Antibody variants against a DUF2591 domain-containing protein

The antibody Fv covers a group of strands, their neighbouring loops and part of a helix on a DUF2591 domain-containing protein from Pseudomonadota. This surface mixes acidic, hydrophobic and basic side chains.

Target sequence: MIDRELLELAAKAAGLTKLTCWSEEIRDYDSPHYGMAALHASGCGGECGSWNPLEDDGDALRLAVKLRIAIHYEFSMDKEDEDVVEALVNQDRANVWRGMSMGLSGDANVAVRTAIVRAAAEIGKGM

Starting design: VH: QVQLQQSGPRLVRPSQTLSLTCAISGDSVSNSRYAWSWIRQSPSRGLEWLGRTFIRGSWYNDYAVSVKSRITVNPDTSRNQFTLQLNSVTPEDTALYYCARGRNLLSSTKFDYWGQGTLVTVSS VL: QSALTQPASVSGSPGQSITISCTGTSSNIGFADDVTWYQQHPDKAPKVLLYYVSKRASGVSSRFSGSKSGNTASLTISGLQAEDQADYHCSSAGWWEPVVFGGGTKLTVL

A model of the two together, with the target as the first chain:
């Protein structure tokens, strides 16, 4: 699934209904998303209210808080296992958890943001 | 060295309950780093994950949708083992049953230790 | 019906390269990076070859490699050897099911 599709589903899950536009690169130099791809609202020159939790830590944190996505780290003591992060949700059913894990061997911030967005996108698919 | 040793009956009648036990040595069923799964294999369906038990503060279970109305997986901490109960079996439940250890992650498919396998036949 | 689709059989001659595909959905293969490949010889339990799509388990030859594109994961065996004759299974994590398997592929070395 490409980044635009992930972000559209995650936005749906978060109730961000005004993010109907996509830019491959935000051109507004004063935007916190300058130079990034992002979803954004129409109006204000077409790049207002940009959003990309795959690339922006603040957007990712706010997404996780909005959806009550838990973050769990599991550290490995075994050479064949790697450290992971899980983005977890408790579905409407009691004691049923669903989650998305990402390896931490690369950029950990990228792993955490990606886990959050992918979990949010799955919530959006079920809406 | 971790070893998983299976036991249980090899012949079960239709409509009865299939019960298997997996005894663990070299690790603890209550080790919160791992989840303890049952997986079966048949010529027609290949490998099929059935369910698991694990601890994260308390005991939890996950079950495959196809069997979740009929399956129970229970830990037994006093005997360091875990069990499979599959109710209301039919001949379609005939398979080679394995227990296996995986990481205690909701999204993990690496099973590093397997039991020896128990061929269970469901027949009258 | 298996959640993941693999070819039922593949064959190759010693020294050749072969690829086994494993196709799922956007909610399993396309969802997660947790894809594991197993090798299974007759009368034995499956053994991990690759995990997290492309990481080799301890003791596994570099002739085994893995990749994923979209909803399809692939196992490639280069320099095929007689002892590679076995069944191969893919698995994936998924949102709706924690663990799903493919139907298995019988590899024959000619």
């Amino acid at each position: 699934m490409i980044d635009r599709e992930l972000l559209e589903l995650a936005a749906k899950a978060a109730g961000l209904t005004k993010l109907t536009c996509w830019s491959e690169e935000i051109r507004d130099y004063d935007s916190p998303h300058y130079g990034m791809a992002a979803l954004h609202a129409s109006g204000c020159g077409g790049e207002c209210g940009s959003w990309n939790p795959l690339e922006d830590d603040g957007d990712a944190l706010r997404l996780a808080v909005k959806l009550r996505i838990a973050i769990h780290y599991e550290f490995s003591m075994d050479k064949e296992d790697e450290d992971v992060v899980e983005a977890l949700v408790n579905q409407d059913r009691a004691n049923v958890w669903r989650g998305m894990s990402m390896g931490l061997s690369g950029d950990a911030n990228v792993a955490v943001r990606t886990a959050i967005v992918r979990a949010a996108a799955e919530i959006g698919k079920g809406m | 060295q971790v070893q998983l040793q299976q036991s249980g009956p090899r012949l079960v009648r239709p409509s009865q309950t299939l019960s298997l036990t997996c005894a663990i040595s070299g690790d603890s069923v209550s080790n919160s780093r791992y989840a303890w799964s049952w997986i079966r294999q048949s010529p027609s369906r290949g490998l099929e994950w059935l369910g698991r038990t694990f601890i994260r503060g308390s005991w939890y279970n996950d079950y495959a949708v196809s069997v979740k109305s009929r399956i129970t997986v229970n830990p037994d901490t006093s005997r360091n083992q875990f069990t499979l109960q599959l109710n209301s079996v039919t001949p379609e439940d005939t398979a080679l049953y394995y227990c296996a250890r995986g990481r205690n992650l909701l999204s993990s498919t690496k099973f590093d230790y397997w039991g020896q396998g128990t061929l269970v036949t469901v027949s009258s | 019906q298996s959640a993941l689709t693999q070819p039922a059989s593949v064959s190759g001659s010693p020294g050749q390269s072969i690829t086994i595909s494993c196709t799922g959905t956007s909610s399993n293969i396309g969802f997660a990076d947790d894809v594991t490949w197993y090798q299974q010889h007759p009368d034995k339990a499956p053994k991990v070859l690759l995990y997290y799509v492309s990481k080799r388990a301890s003791g596994v030859s570099s002739r085994f490699s893995g990749s994923k594109s979209g909803n399809t994961a692939s196992l490639t065996i280069s320099g095929l050897q007689a002892e590679d004759q076995a069944d191969y299974h893919c698995s994936s994590a998924g949102w709706w099911e924690p663990v799903v398997f493919g139907g298995g592929t019988k590899l024959t070395v000619l």

All structures and outcomes here are computed rather than measured, with each effect judged from a modelled interface. Numbering runs sequentially along each chain, not by an antibody scheme. Each trial is compared with the working design, the best so far.

1. Light-chain Ser26 hydrogen-bonds to target Lys125, and light-chain Lys55 forms a salt bridge with target Glu82. What does Ser26His/Lys55His do? Prediction: Binding is expected to weaken. Neither histidine can be placed reliably; losing these polar contacts may be the cause.

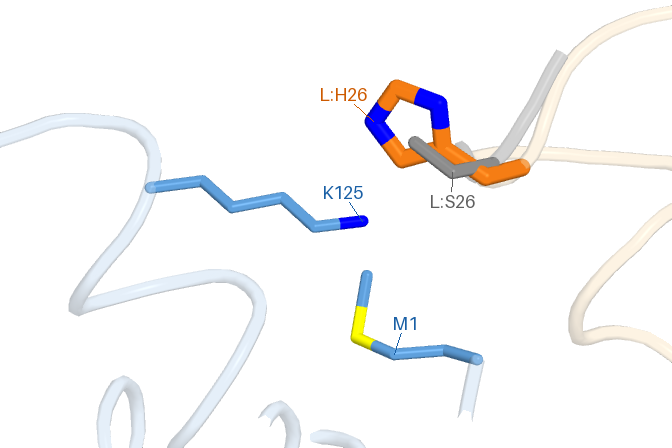
Light-chain Ser26His with target Met1 and Lys125, showing the old side chain gray, the new one orange and target residues blue. Only one of the repeated predictions is pictured each time, with dashes for its possible hydrogen bonds; the description keeps to bonds found in a majority of the models.

2. Light-chain Ser27 hydrogen-bonds to Glu122 on the target helix. How does Ser27Gly fare? Prediction: Expected affinity is about the same, and the serine stays. Glycine makes no lasting contact, suggesting that this bond is dispensable.

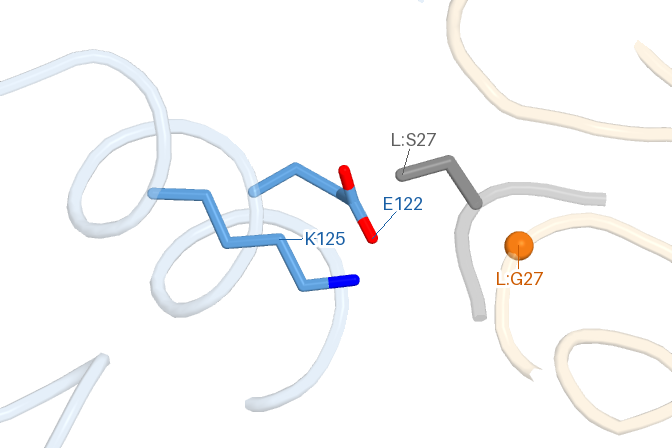
Light-chain Ser27Gly with target Glu122 and Lys125.

3. Heavy-chain Arg56 pairs with target Glu86, while light-chain Phe31 rests against target Met100 and Glu122. What follows from Arg56Ser/Phe31Lys? Prediction: Modelled binding hardly shifts, and neither change is kept. Ser56 loses contact and Lys31 retains only Met100. Light-chain Asp33 loses its bridge to target Arg118, but heavy-chain Ser107 gains hydrogen bonding to Glu86, perhaps compensating.

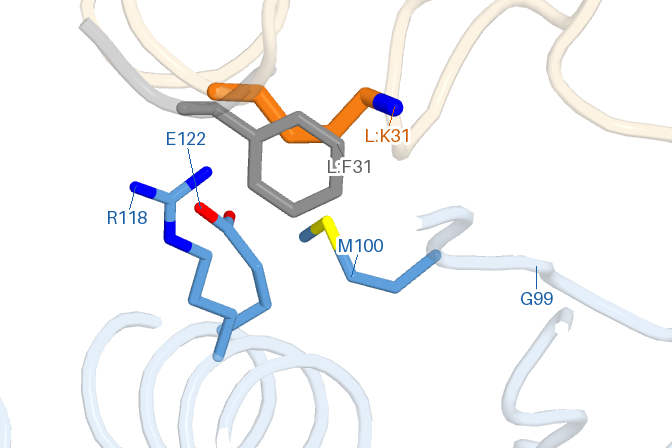
Light-chain Phe31Lys with target Met100, Arg118 and Glu122.

4. Heavy-chain Leu105, in CDR-H3, lies against target strand residues Glu74, Val84 and Glu86. What is the effect of Leu105Trp? Prediction: The change is expected to hurt. The tryptophan's position is uncertain, but its ring may be too bulky here.

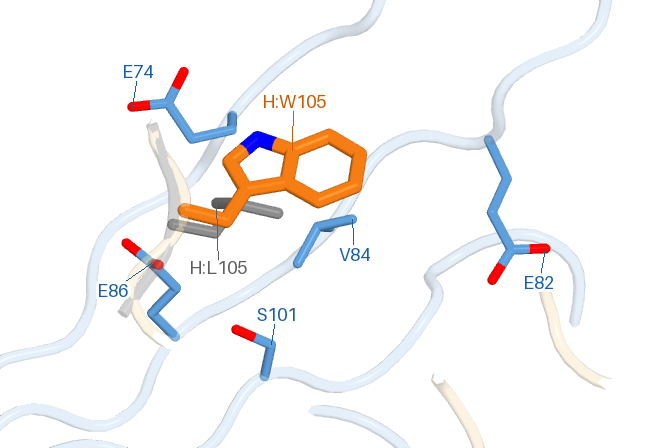
Heavy-chain Leu105Trp with target Glu74, Val84 and Glu86.

5. Heavy-chain Arg33 hydrogen-bonds to the backbone of target Phe75, and the backbone of heavy-chain Ser107 bonds to target Ser101. What about Arg33Lys/Ser107Thr? Prediction: The pair is expected to enhance affinity and enters the working design. Lys33 only grazes target Glu74 and Met77, while Thr107 meets target Gly99 and bonds to Ser101. Threonine's extra methyl may improve the fit, though neither change is tested alone.

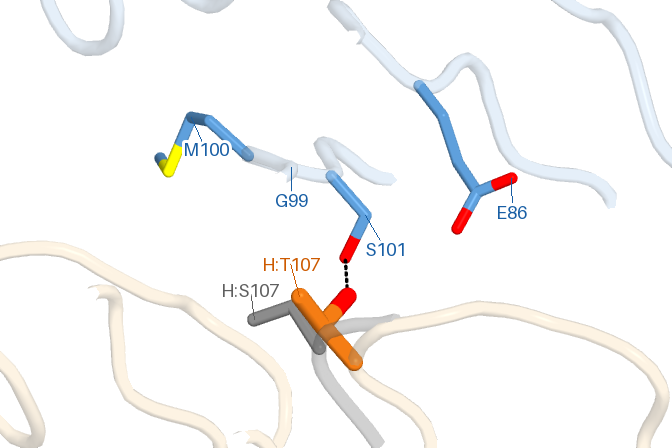
Heavy-chain Ser107Thr with target Gly99 and Ser101.

6. Light-chain Ser27 bonds to target Glu122, while light-chain Lys55 currently has no consistent partner. How does Ser27Tyr/Lys55Tyr compare? Prediction: Modelled binding is much weaker. Neither tyrosine has a dependable position, so crowding by the rings is only a possible explanation.

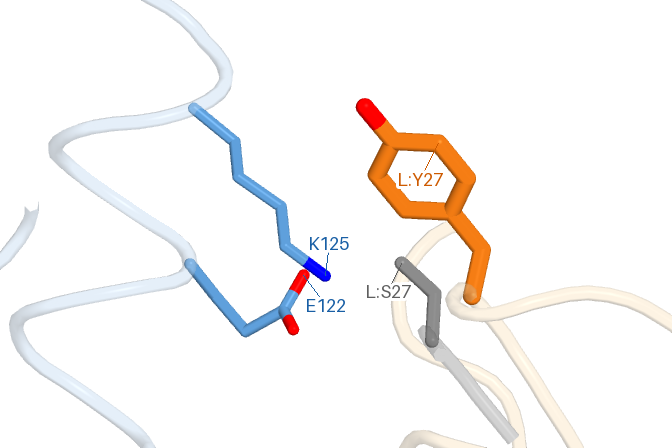
Light-chain Ser27Tyr with target Glu122 and Lys125.

7. Heavy-chain Tyr34 in CDR-H1 and Phe54 in CDR-H2 make no regular contact with the target. What happens with Tyr34Arg/Phe54Tyr? Prediction: Computed binding is stronger, and both changes are carried forward. Arg34 forms a salt bridge with target Asp81, while Tyr54 remains unengaged. Positive charge beside the acidic loop is a plausible reason, although the two contributions are not separated.

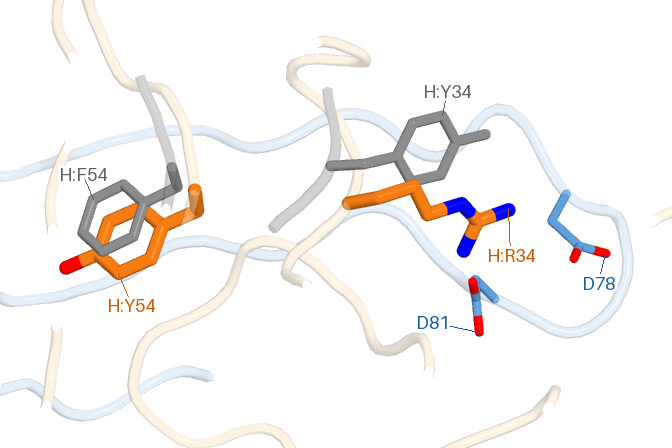
Heavy-chain Tyr34Arg/Phe54Tyr with target Asp78 and Asp81.

8. Heavy-chain Thr107 touches target Gly99 and Ser101. Light-chain Trp95, in CDR-L3, sits against target Val89, Arg98, Gly99, Ala119 and Glu122. What does Thr107Ser/Trp95Gln do? Prediction: It is expected to reduce affinity greatly. Neither new residue is placed with confidence. Both offer less nonpolar surface, so lost packing may be responsible.

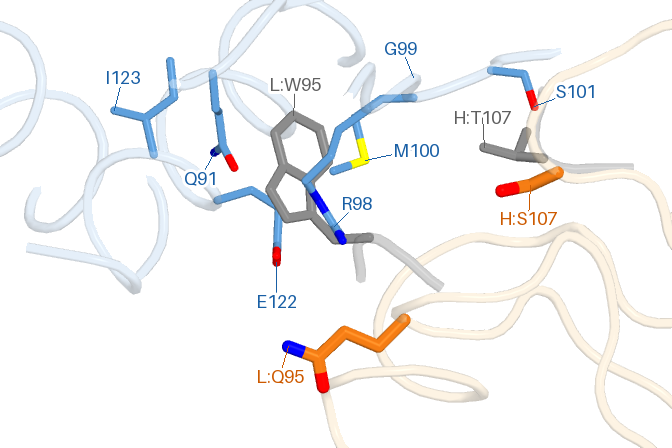
Heavy-chain Thr107Ser and light-chain Trp95Gln with target Arg98, Gly99, Ser101 and Glu122.

9. Heavy-chain Arg103 lies along target Asp81, forms a salt bridge with it and bonds to the backbone of target Glu82. How does Arg103Lys fare? Prediction: Weaker binding is expected. Lysine keeps the bridge but loses the packing and hydrogen bond, and other bridges to target Glu80 and Glu82 disappear. Arginine's broad guanidinium group apparently supplies more than charge.

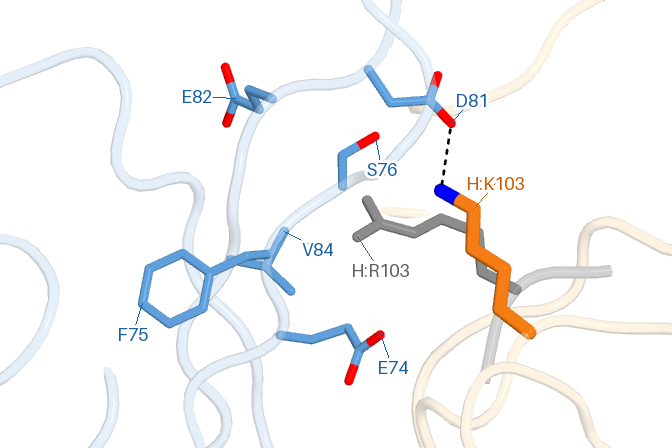
Heavy-chain Arg103Lys with target Asp81 and Glu82.

10. Heavy-chain Arg34 pairs with target Asp81, and heavy-chain Tyr60 has no lasting contact. What follows from Arg34Lys/Tyr60Gln? Prediction: Modelled affinity is essentially unchanged, so the working design stands. Lys34 keeps the bridge and Gln60 hydrogen-bonds to target Asn95. Either positive side chain may serve at position 34.

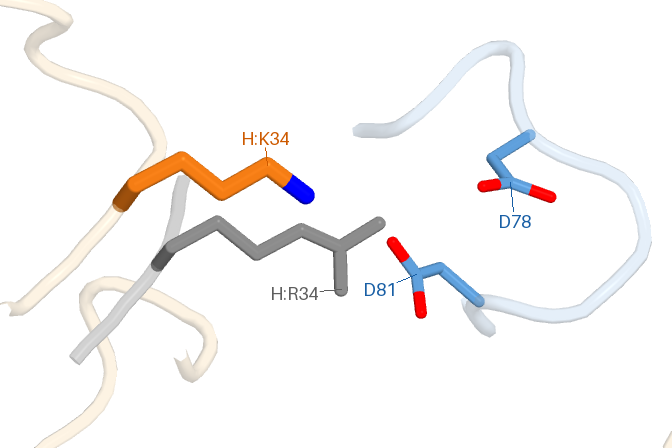
Heavy-chain Arg34Lys with target Asp78 and Asp81.

11. Light-chain Tyr52, in CDR-L2, brushes target Glu82 and Val84. What is the effect of Tyr52Phe? Prediction: Binding is expected to stay similar, and the change is not adopted. Phenylalanine settles against both residues, suggesting that the hydroxyl matters little.

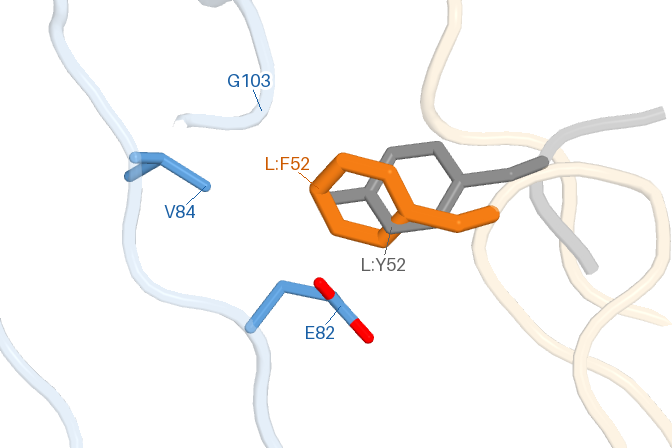
Light-chain Tyr52Phe with target Glu82 and Val84.

12. Heavy-chain Arg103 engages target Asp81 and Glu82, and heavy-chain Thr107 meets target Gly99 and Ser101. What about Arg103Tyr/Thr107Leu? Prediction: The pair is expected to hurt badly. Tyr103 touches target Met77 instead, and Leu107 lies along target Gly99, Met100 and Ser101 without the hydrogen bond. Heavy-chain Lys110 also loses its bridges to target Glu80 and Asp81. The new packing probably cannot replace these polar interactions.

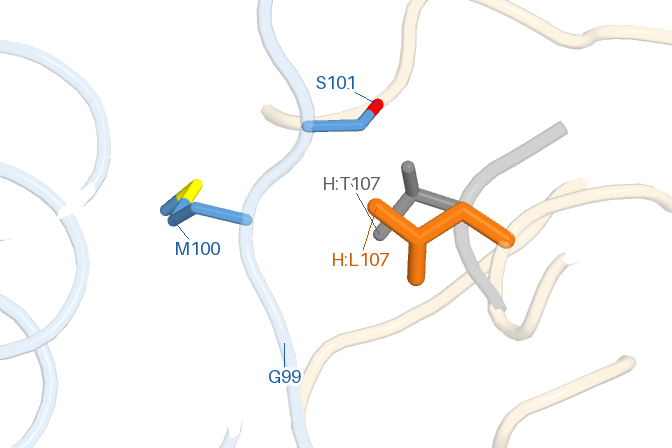
Heavy-chain Thr107Leu with target Gly99, Met100 and Ser101.

13. Heavy-chain Leu106 touches target Leu88, Trp97 and Arg98, and its backbone bonds to target Glu86. Light-chain Trp95 spans the target's strands and helix, with a backbone bond to Arg98. How does Leu106Pro/Trp95Phe compare? Prediction: Computed binding is weaker. Pro106 meets target Glu86, Leu88 and Gly99, and Phe95 keeps tryptophan's packing partners, but both backbone bonds vanish. Proline's lack of an amide hydrogen, the smaller aromatic ring or both may be responsible.

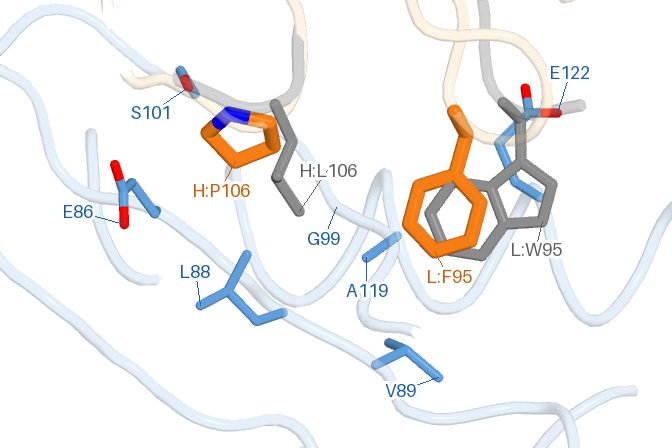
Heavy-chain Leu106Pro and light-chain Trp95Phe with target Glu86, Leu88, Val89 and Ala119.

14. Light-chain Trp95 contacts target Val89, Arg98, Gly99, Ala119 and Glu122. What does Trp95Asn do alone? Prediction: A large drop in affinity is expected. Asparagine makes only a hydrogen bond to Glu122, and light-chain Ser26, Ser27 and Trp96 lose hydrogen bonds to the target. The large ring likely fills the space between strands and helix and steadies neighbouring loops.

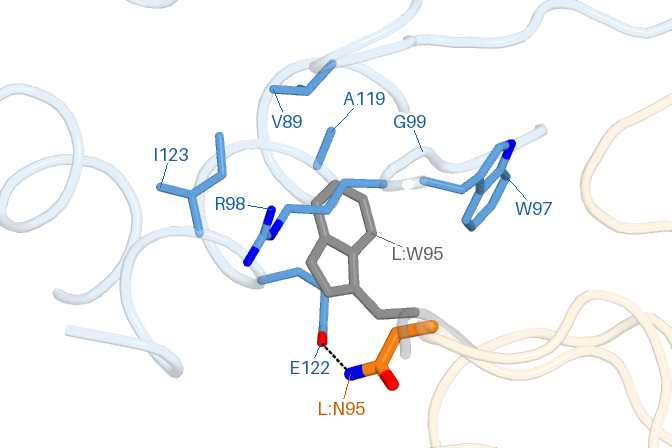
Light-chain Trp95Asn with target Val89, Arg98, Ala119 and Glu122.

15. Heavy-chain Leu106 rests on target Leu88, Trp97 and Arg98 and bonds through its backbone to target Glu86. What happens with Leu106Ile? Prediction: The change is expected to help and is kept. Isoleucine preserves those contacts and adds packing against target Glu86, Gly99 and Met100. Branching nearer the backbone seems to suit this strand surface.

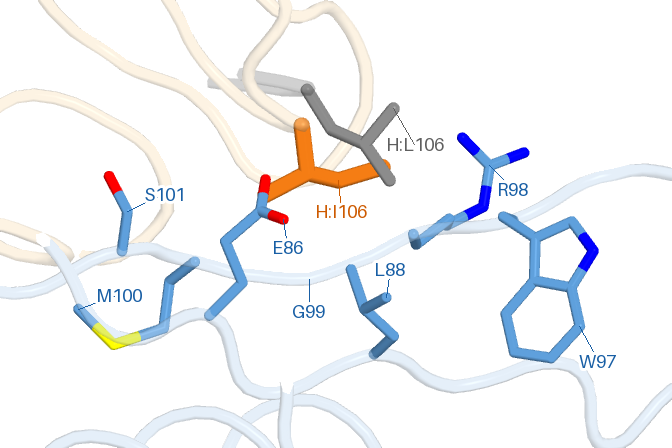
Heavy-chain Leu106Ile with target Glu86, Leu88, Trp97 and Met100.

The best design overall carries heavy-chain Arg33Lys/Tyr34Arg/Phe54Tyr/Leu106Ile/Ser107Thr and an unchanged light chain. Its predicted binding is much stronger than that of the start, and its interface is modelled with moderate confidence.

Final design: VH: QVQLQQSGPRLVRPSQTLSLTCAISGDSVSNSKRAWSWIRQSPSRGLEWLGRTYIRGSWYNDYAVSVKSRITVNPDTSRNQFTLQLNSVTPEDTALYYCARGRNLITSTKFDYWGQGTLVTVSS VL: QSALTQPASVSGSPGQSITISCTGTSSNIGFADDVTWYQQHPDKAPKVLLYYVSKRASGVSSRFSGSKSGNTASLTISGLQAEDQADYHCSSAGWWEPVVFGGGTKLTVL

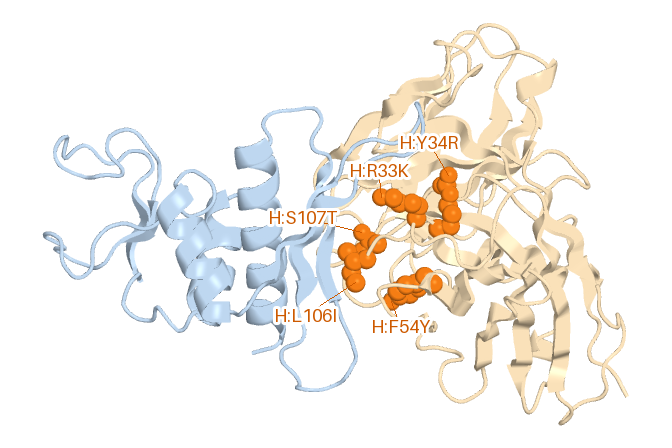
The final complex, with the target pale blue, the binder pale orange and side chains that differ from the start as orange spheres.

At the target's acidic loop, the predictions favor positive heavy-chain side chains: arginine rather than lysine at 103, either at 34, and the retained Lys110. The exact partners vary: in the final model, heavy-chain Arg34 pairs with target Asp78, and Arg103 keeps its packing and hydrogen bond without a salt bridge.

On the target strands, they favor compact heavy-chain residues: leucine over tryptophan at 105, isoleucine with its backbone hydrogen bond at 106, and threonine at 107, whose gain is seen together with Lys33. Between strands and helix, they favor the large aromatic ring of light-chain Trp95.

The predictions argue most clearly against a small polar residue at light-chain 95. On the evidence of paired changes only, they also disfavor heavy-chain Tyr103, Pro106 and Leu107, and the ring-bearing replacements tried at light-chain 26, 27 and 55.